# Reshaping a minibinder for the ribonuclease P protein

The starting design is an 83-residue minibinder with three helices and a short strand, lying across a basic surface of the ribonuclease P protein component from Chloroflexota. All structures and binding effects here are computed, not measured.

Target sequence: MKRQYRLRQNSDFQRVRREGKSNASPLMVLAFLRNKLDYSRFGFVVNKRLGKATQRNRIKRRMREATRLRTAQIKSGFDVIFIARQPINEASYSDIERFLEKLLKESELLEPGSK

Starting binder: HKTFQEKWDENEELFAEFNRENSAEFHEELMRIVEEGMAEAAAAGTGEDGEFPLSDELSEEFEKLTEGYIRQSMEYVERRLRQ

Predicted starting complex, target first:
């Protein structure tokens, strides 16, 4: 995911805290807020307690890939943060995809009819 | 029995109802933990993309908060299904 699609400043996080919304699943949680841009930005948070650097990088890559493959279906104009929970360490990629998509749907971040 | 995923798929509206009613407090605590962790990473100069070094206390708070919220959502749905 390119650097323009990253949350960049503490004020952005404070705005998400003040005005945003969240939802949770067993593998990850989601926090989000509408931004003022023509595109969405994504943050992927993987706590160092989840494992060694190689495992953490694998988790981050899987969440980024699942998001990238759905870019056409995800609404523009949102700041979106995915935060991994420890059970993600034992999840398949397919489980990661399913819960990530489920969170987006339940947060109303998918375009209606997504095609 | 059924997995969490299967229960969620079968009961989407009840899980959505739980989230609408309960997510404000969850969101506030979640974002406090995230902000504190990001501030600690910035101060320590340990910025790896998308990682934050949580203290043991913040890590415990995050896992307890999120596990508790998920458990409460499941309990809510189970109660509603018995009514």
């Amino acid at each position: 995911m390119k650097r323009q699609y990253r949350l960049r400043q503490n004020s952005d996080f404070q705005r998400v805290r003040r005005e945003g919304k969240s939802n949770a699943s067993p593998l990850m949680v989601l926090a989000f807020l509408r931004n003022k841009l023509d595109y969405s930005r994504f943050g992927f948070v993987v706590n160092k307690r989840l494992g060694k650097a190689t495992q953490r990088n694998r988790i981050k890559r899987r969440m980024r890939e699942a998001t990238r493959l759905r870019t056409a279906q995800i609404k523009s104009g949102f700041d979106v943060i995915f935060i991994a929970r420890q059970p993600i360490n034992e999840a398949s990629y397919s489980d990661i995809e399913r819960f990530l998509e489920k969170l987006l749907k339940e947060s109303e971040l998918l375009e209606p009819g997504s095609k | 029995h059924k997995t969490f995923q299967e229960k969620w798929d079968e009961n989407e509206e009840l899980f959505a109802e739980f989230n609408r009613e309960n997510s404000a407090e969850f969101h506030e605590e979640l974002m406090r933990i995230v902000e504190e962790g990001m501030a600690e990473a910035a101060a320590a100069g340990t910025g790896e993309d998308g990682e934050f070094p949580l203290s043991d206390e913040l890590s415990e708070e995050f896992e307890k908060l999120t596990e508790g919220y998920i458990r409460q959502s499941m309990e809510y749905v189970e109660r509603r299904l018995r009514q």

The binder's first helix sets Trp8 against target Phe99 and Lys102. Its second runs past target Phe13, Val16 and Arg17, and its third covers target Ile83 and Arg85. Each round makes replacements in the parent, the best binder so far.

## Round 1: Arg35, Val51 and Asp63

Do arginine in place of Glu35, valine in place of Glu51 and aspartate in place of Glu63 make the association less stable?

Prediction: Yes, far less stable.

Salt bridges to target Arg17, Arg56 and Arg85 disappear, while Asp63 finds one with target Arg49 and Val51 rests on target Phe44 and Lys60. Losing charge pairs plausibly hurts, though no single replacement can be blamed. The starting design remains the parent.

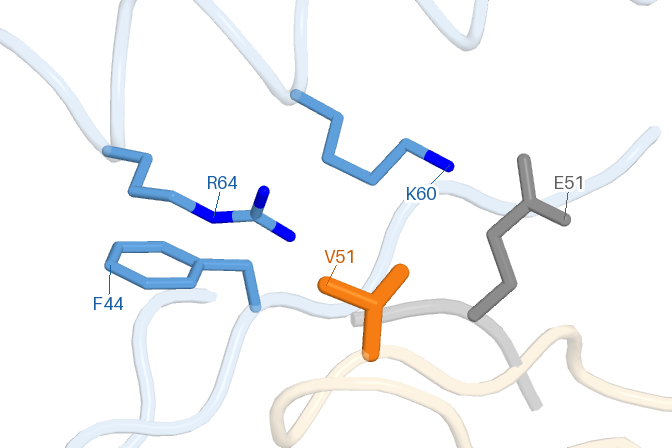
Valine (orange) in place of Glu51 (gray, old binder overlaid on the new pose), with target Phe44, Lys60 and Arg64 in blue. Here and below, any dashes link polar atoms that lie close in one sampled model; the text counts only contacts that most of the models share.

## Round 2: His38

True or false: histidine in place of Met38 changes binding very little.

Prediction: True.

Methionine touches only target Phe13. Histidine keeps that contact and hydrogen-bonds to target Asn10 and the Arg8 backbone. Contacts lost at binder Trp8 and Glu12 may offset this, and the parent stays.

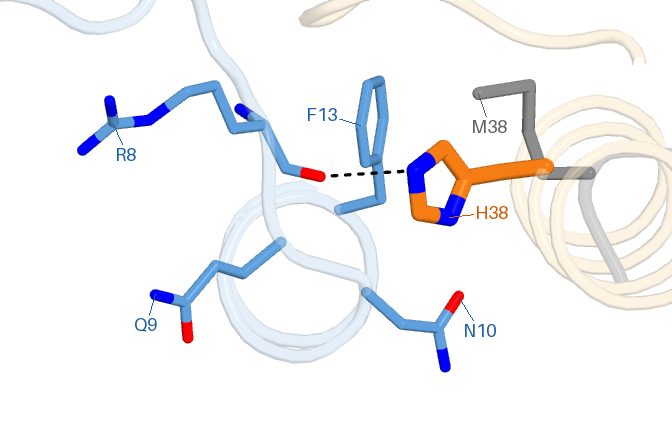
Histidine in place of Met38, with target Arg8, Gln9, Asn10 and Phe13.

## Round 3: Arg42

How would binding shift with arginine in place of Ala42?

Prediction: It would probably not shift.

Neither side chain makes steady contact from this spot on the second helix, which likely explains the indifference. The parent is unchanged.

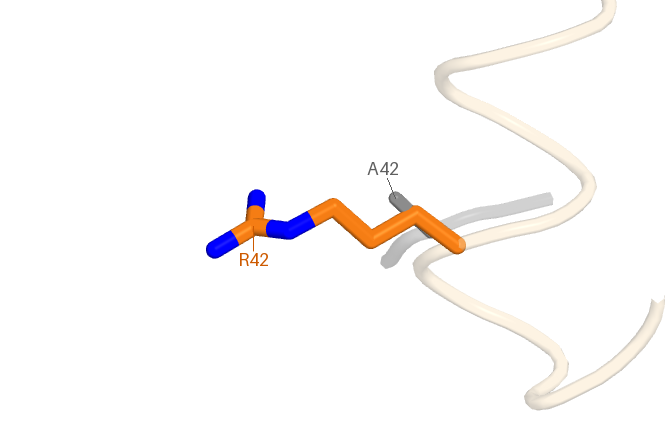
Arginine in place of Ala42, with no target residue near enough to draw.

## Round 4: Arg5

How does arginine in place of Gln5 change affinity?

Prediction: It probably leaves it unchanged.

Both residues lie against target Arg98 and Phe99. Arginine adds a salt bridge to target Asp95 but brings positive charge near target Arg98, so attraction and repulsion may cancel. Gln5 stays.

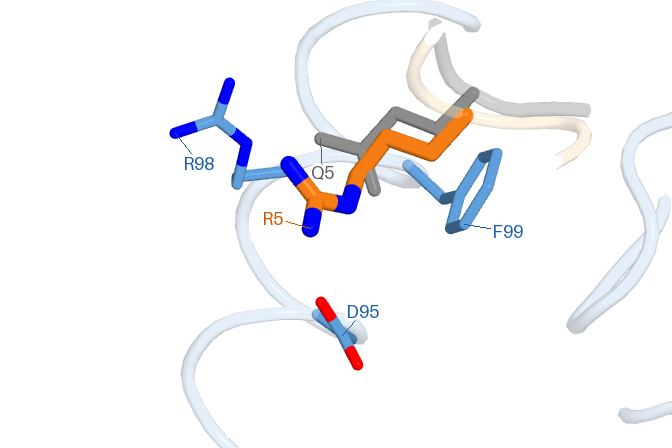
Arginine in place of Gln5, with target Asp95, Arg98 and Phe99.

## Round 5: Glu49

Does glutamate in place of Asp49 destabilize the association?

Prediction: No, stability is about the same.

In this binder loop, aspartate pairs with target Arg6, and the longer glutamate also reaches target Arg3 and Arg8. The contacts do not explain why extra bridges bring no benefit. Asp49 stays.

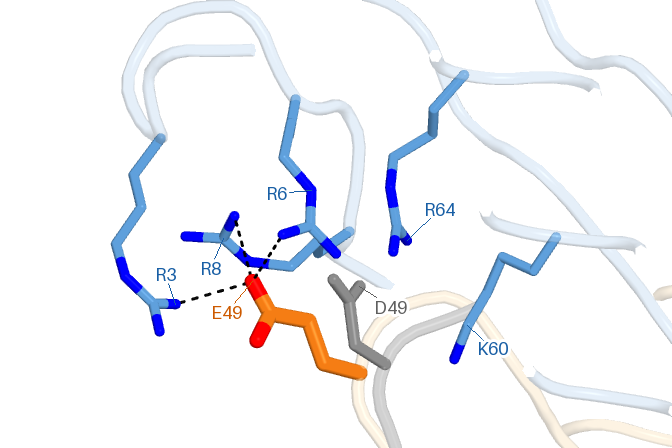
Glutamate in place of Asp49, with target Arg3, Arg6, Arg8, Lys60 and Arg64.

## Round 6: Asp26, Leu51 and Gln53

True or false: aspartate in place of Phe26, leucine in place of Glu51 and glutamine in place of Pro53 together change binding very little.

Prediction: True.

Asp26 gives up the ring's contacts with target Ser22 and Ala24. Leu51 touches target Arg56 without glutamate's salt bridge, and both it and Gln53 meet target Lys48. The new packing may balance the losses, and the parent stays.

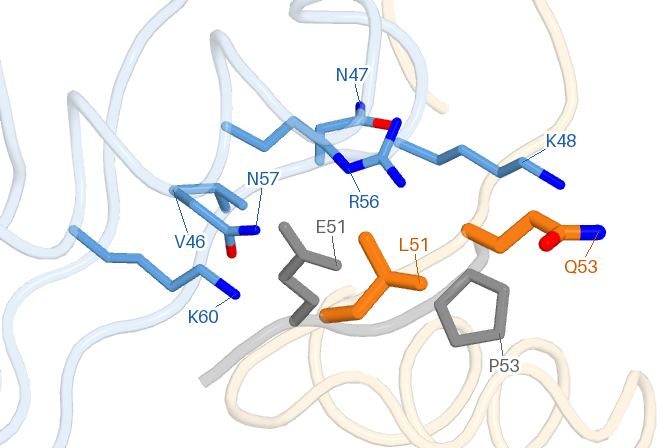
Leucine in place of Glu51 and glutamine in place of Pro53, with target Val46, Asn47, Lys48, Arg56, Asn57 and Lys60.

## Round 7: Phe8, Met27 and Glu49

How would binding shift with phenylalanine in place of Trp8, methionine in place of His27 and glutamate in place of Asp49?

Prediction: It would likely weaken greatly.

Tryptophan spans target Ser25, Phe99, Lys102, Leu103 and Glu106, whereas the smaller ring reaches only Lys102. Met27 still packs but loses histidine's hydrogen bonds to the target backbone at Val16, Arg17 and Gly20. Since Glu49 alone is neutral, suspicion falls on the other two replacements. None is kept.

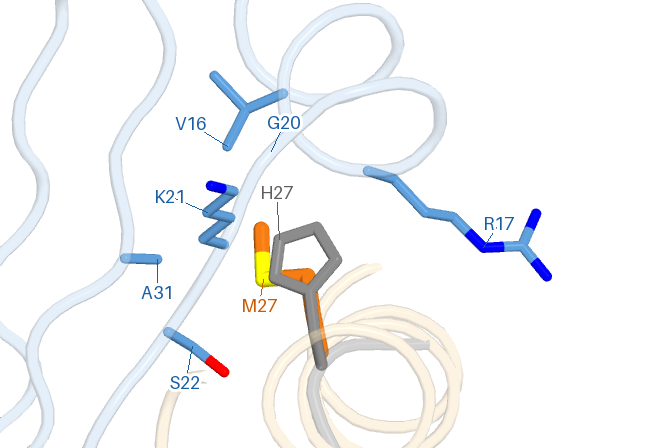
Methionine in place of His27, with target Val16, Arg17, Gly20, Lys21, Ser22 and Ala31.

## Round 8: His19

What does histidine in place of Asn19 do to affinity?

Prediction: Probably very little.

Both polar residues hydrogen-bond to the backbone of target Ser22 and touch target Asn23, apparently doing the same job. Asn19 stays.

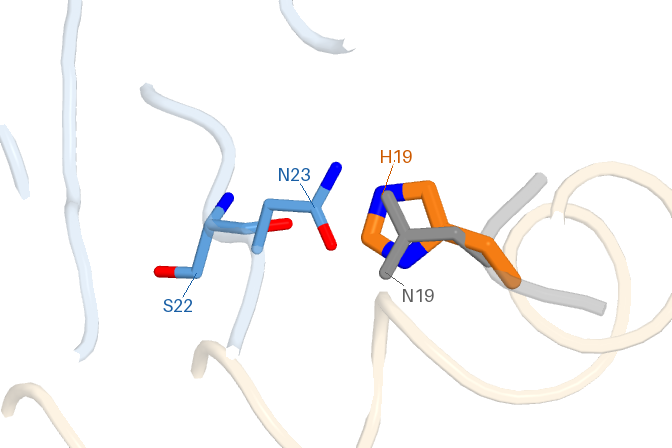
Histidine in place of Asn19, with target Ser22 and Asn23.

## Round 9: Tyr8, Glu49 and Pro50

Do tyrosine in place of Trp8, glutamate in place of Asp49 and proline in place of Gly50 make the complex less stable?

Prediction: Yes, it becomes less stable.

Tyr8 hydrogen-bonds to target Glu106 but covers less surface than tryptophan. The binder loop loses its salt bridge to target Arg6 and its backbone hydrogen bond to target Val46, perhaps because proline is rigid and lacks an amide hydrogen. Either site could be responsible, and the parent stays.

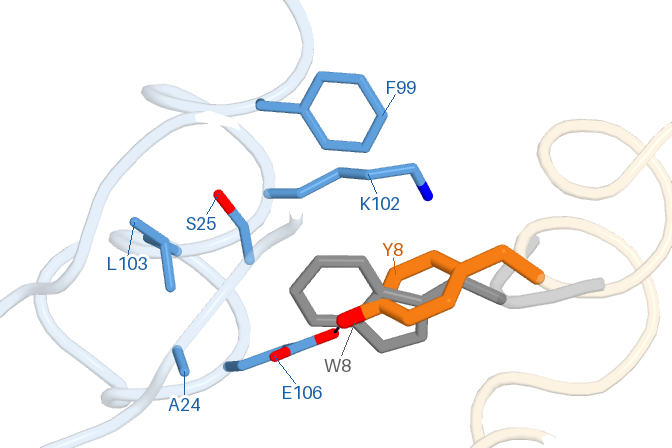
Tyrosine in place of Trp8, with target Ala24, Ser25, Phe99, Lys102, Leu103 and Glu106.

## Round 10: Tyr12, Leu51 and Trp56

True or false: tyrosine in place of Glu12, leucine in place of Glu51 and tryptophan in place of Asp56 hardly alter binding.

Prediction: False; binding deteriorates.

All three new side chains touch the target, but salt bridges to its Lys102, Lys105, Arg56 and Arg49 vanish. Neutral bulk seems a poor substitute for these acids collectively, and the parent keeps them.

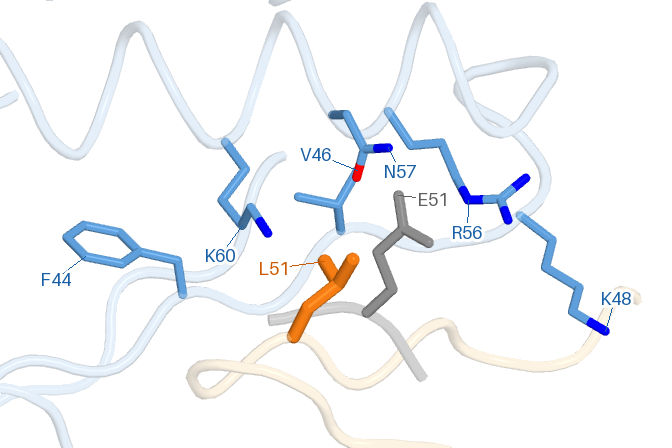
Leucine in place of Glu51, with target Phe44, Val46, Lys48, Arg56, Asn57 and Lys60.

## Round 11: His19, Asn30 and Glu31

How would binding respond to histidine in place of Asn19, asparagine in place of Leu30 and glutamate in place of Met31?

Prediction: It would likely weaken sharply.

The variant cannot be placed reliably, so its contacts are unknown. In the parent, Leu30 lies on target Val29 and Ile83, and Met31 on target Val16 and Arg17. With His19 neutral alone, the likely cost is putting polar groups on this largely hydrophobic patch. The parent stays.

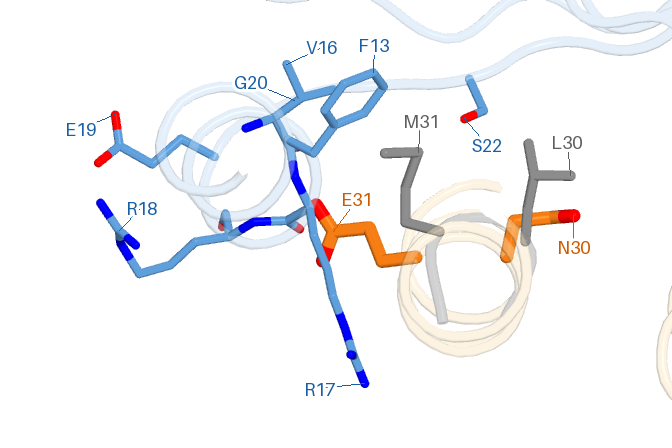
Asparagine in place of Leu30 and glutamate in place of Met31, overlaid on the parent's pose, with target residues including Phe13, Val16 and Arg17.

## Round 12: Glu9, Arg42 and Asp66

How do glutamate in place of Asp9, arginine in place of Ala42 and aspartate in place of Thr66 change affinity?

Prediction: They probably raise it.

Glu9 switches its salt bridge from target Lys102 to Arg98 and touches target Phe99. Asp66 turns a hydrogen bond with target Arg85 into a salt bridge. Arg42, neutral alone, only grazes target Asn10, so the acids are the likelier contributors, though neither is tested separately. This variant becomes the parent.

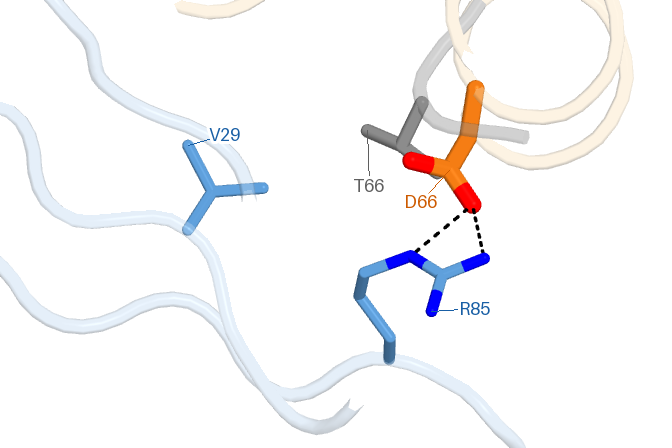
Aspartate in place of Thr66, with target Val29 and Arg85.

## Round 13: Phe12, Trp30 and Glu54

Do phenylalanine in place of Glu12, tryptophan in place of Leu30 and glutamate in place of Leu54 destabilize the association?

Prediction: Yes, stability falls.

Phe12 cannot form a salt bridge with target Lys102, and bulky Trp30 trades target Ile83 for Ser22 and Ala24. Glu54 loses leucine's contact with target Val45 and its backbone hydrogen bond to target Val46. Any of these could matter, and none is kept.

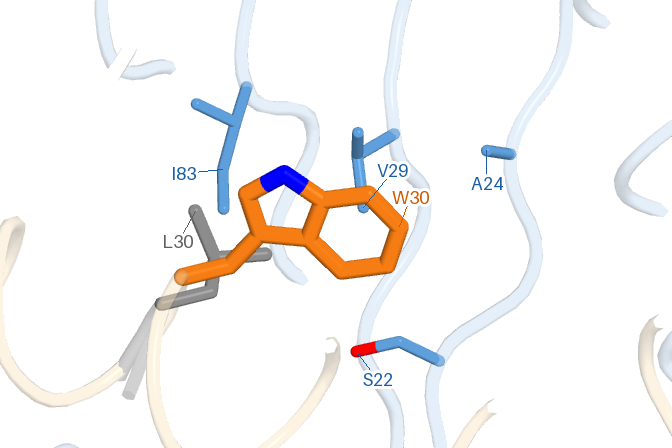
Tryptophan in place of Leu30, with target Ser22, Ala24, Val29 and Ile83.

## Round 14: Tyr70

True or false: tyrosine in place of Ile70 makes little difference to binding.

Prediction: True.

Isoleucine rests against target Arg85, which tyrosine only brushes. That contact may be minor, or a new salt bridge between binder Glu9 and target Lys102 may compensate. Ile70 stays.

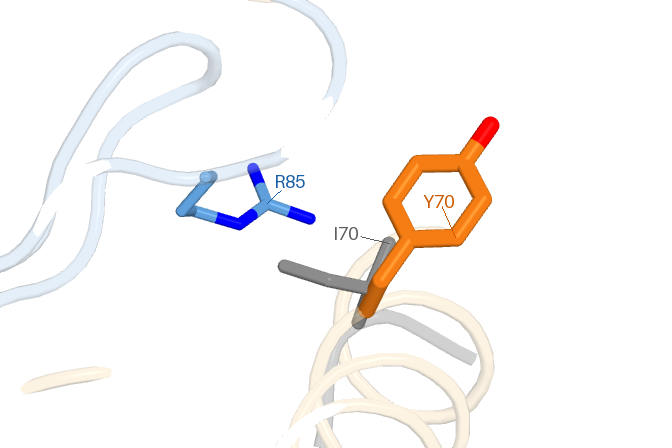
Tyrosine in place of Ile70, with target Arg85.

## Round 15: Gln60

How would binding shift with glutamine in place of Glu60?

Prediction: It would probably hold steady.

The neutral amide loses the salt bridge to target Arg49 but still lies against it, suggesting that this charge pair is dispensable. The parent is unchanged.

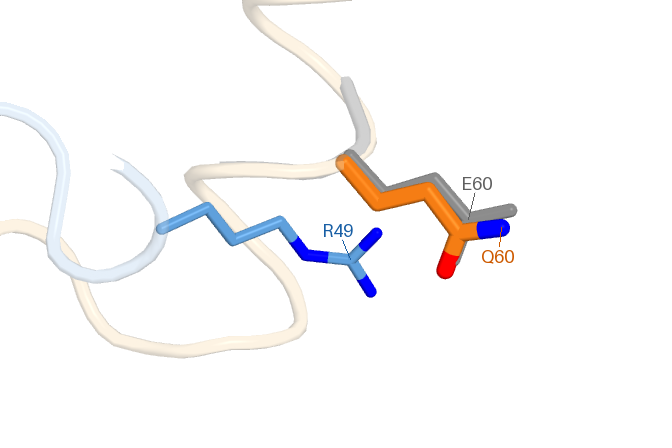
Glutamine in place of Glu60, with target Arg49.

## Round 16: His38

How does histidine in place of Met38 change the current parent's affinity?

Prediction: It probably raises it.

As in round 2, the polar ring keeps methionine's contact with target Phe13 and adds hydrogen bonds to target Asn10 and the Arg8 backbone. This time, the backbones of binder Glu35 and Glu48 also bond to target Asn10 and Arg8, respectively. That wider network may explain the different outcome. His38 is kept.

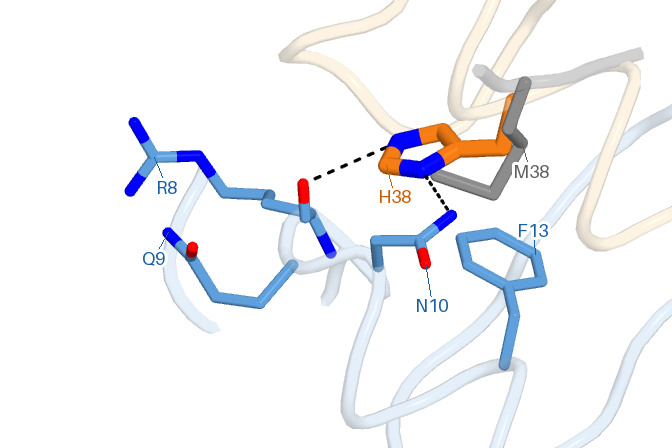
Histidine in place of Met38, with target Arg8, Gln9, Asn10 and Phe13.

## What this target wants

The best design carries Glu9, His38, Arg42 and Asp66. It is predicted to bind far better than the start, with a confidently modelled interface.

Final binder: HKTFQEKWEENEELFAEFNRENSAEFHEELMRIVEEGHAEARAAGTGEDGEFPLSDELSEEFEKLDEGYIRQSMEYVERRLRQ

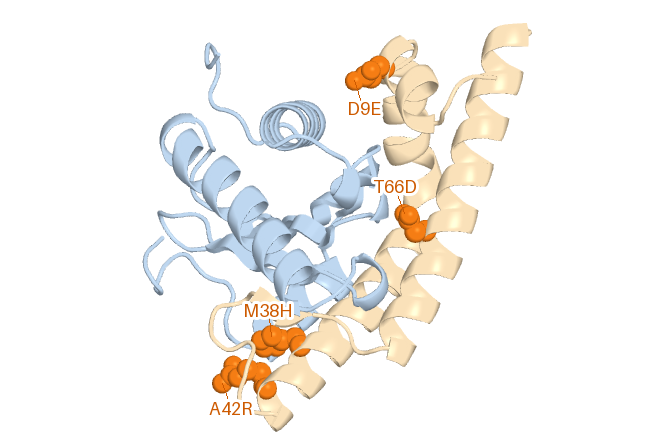
The final complex, with the target pale blue, the binder pale orange and the changed side chains as orange spheres.

The predictions favor a hydrophobic center, with binder Leu30 and Met31 covering target Phe13, Val16, Val29 and Ile83. Around it, they favor a broad ring at binder position 8, hydrogen-bonding histidines at 27 and, in the improved parent, 38, and a segment from Gly50 to Leu54 that pairs with the target's backbone.

They also favor acids at binder positions 9, 12, 35 and 66, facing target Arg98, Lys102, Arg17 and Arg85, respectively. Placement seems to matter, since adding salt bridges at binder position 49 or removing one at 60 changes little.

The predictions argue against polar residues at binder positions 30 and 31, smaller rings at 8, proline at 50 and removing several acids together. Most of these lessons come from combined replacements, so each position's share remains an inference.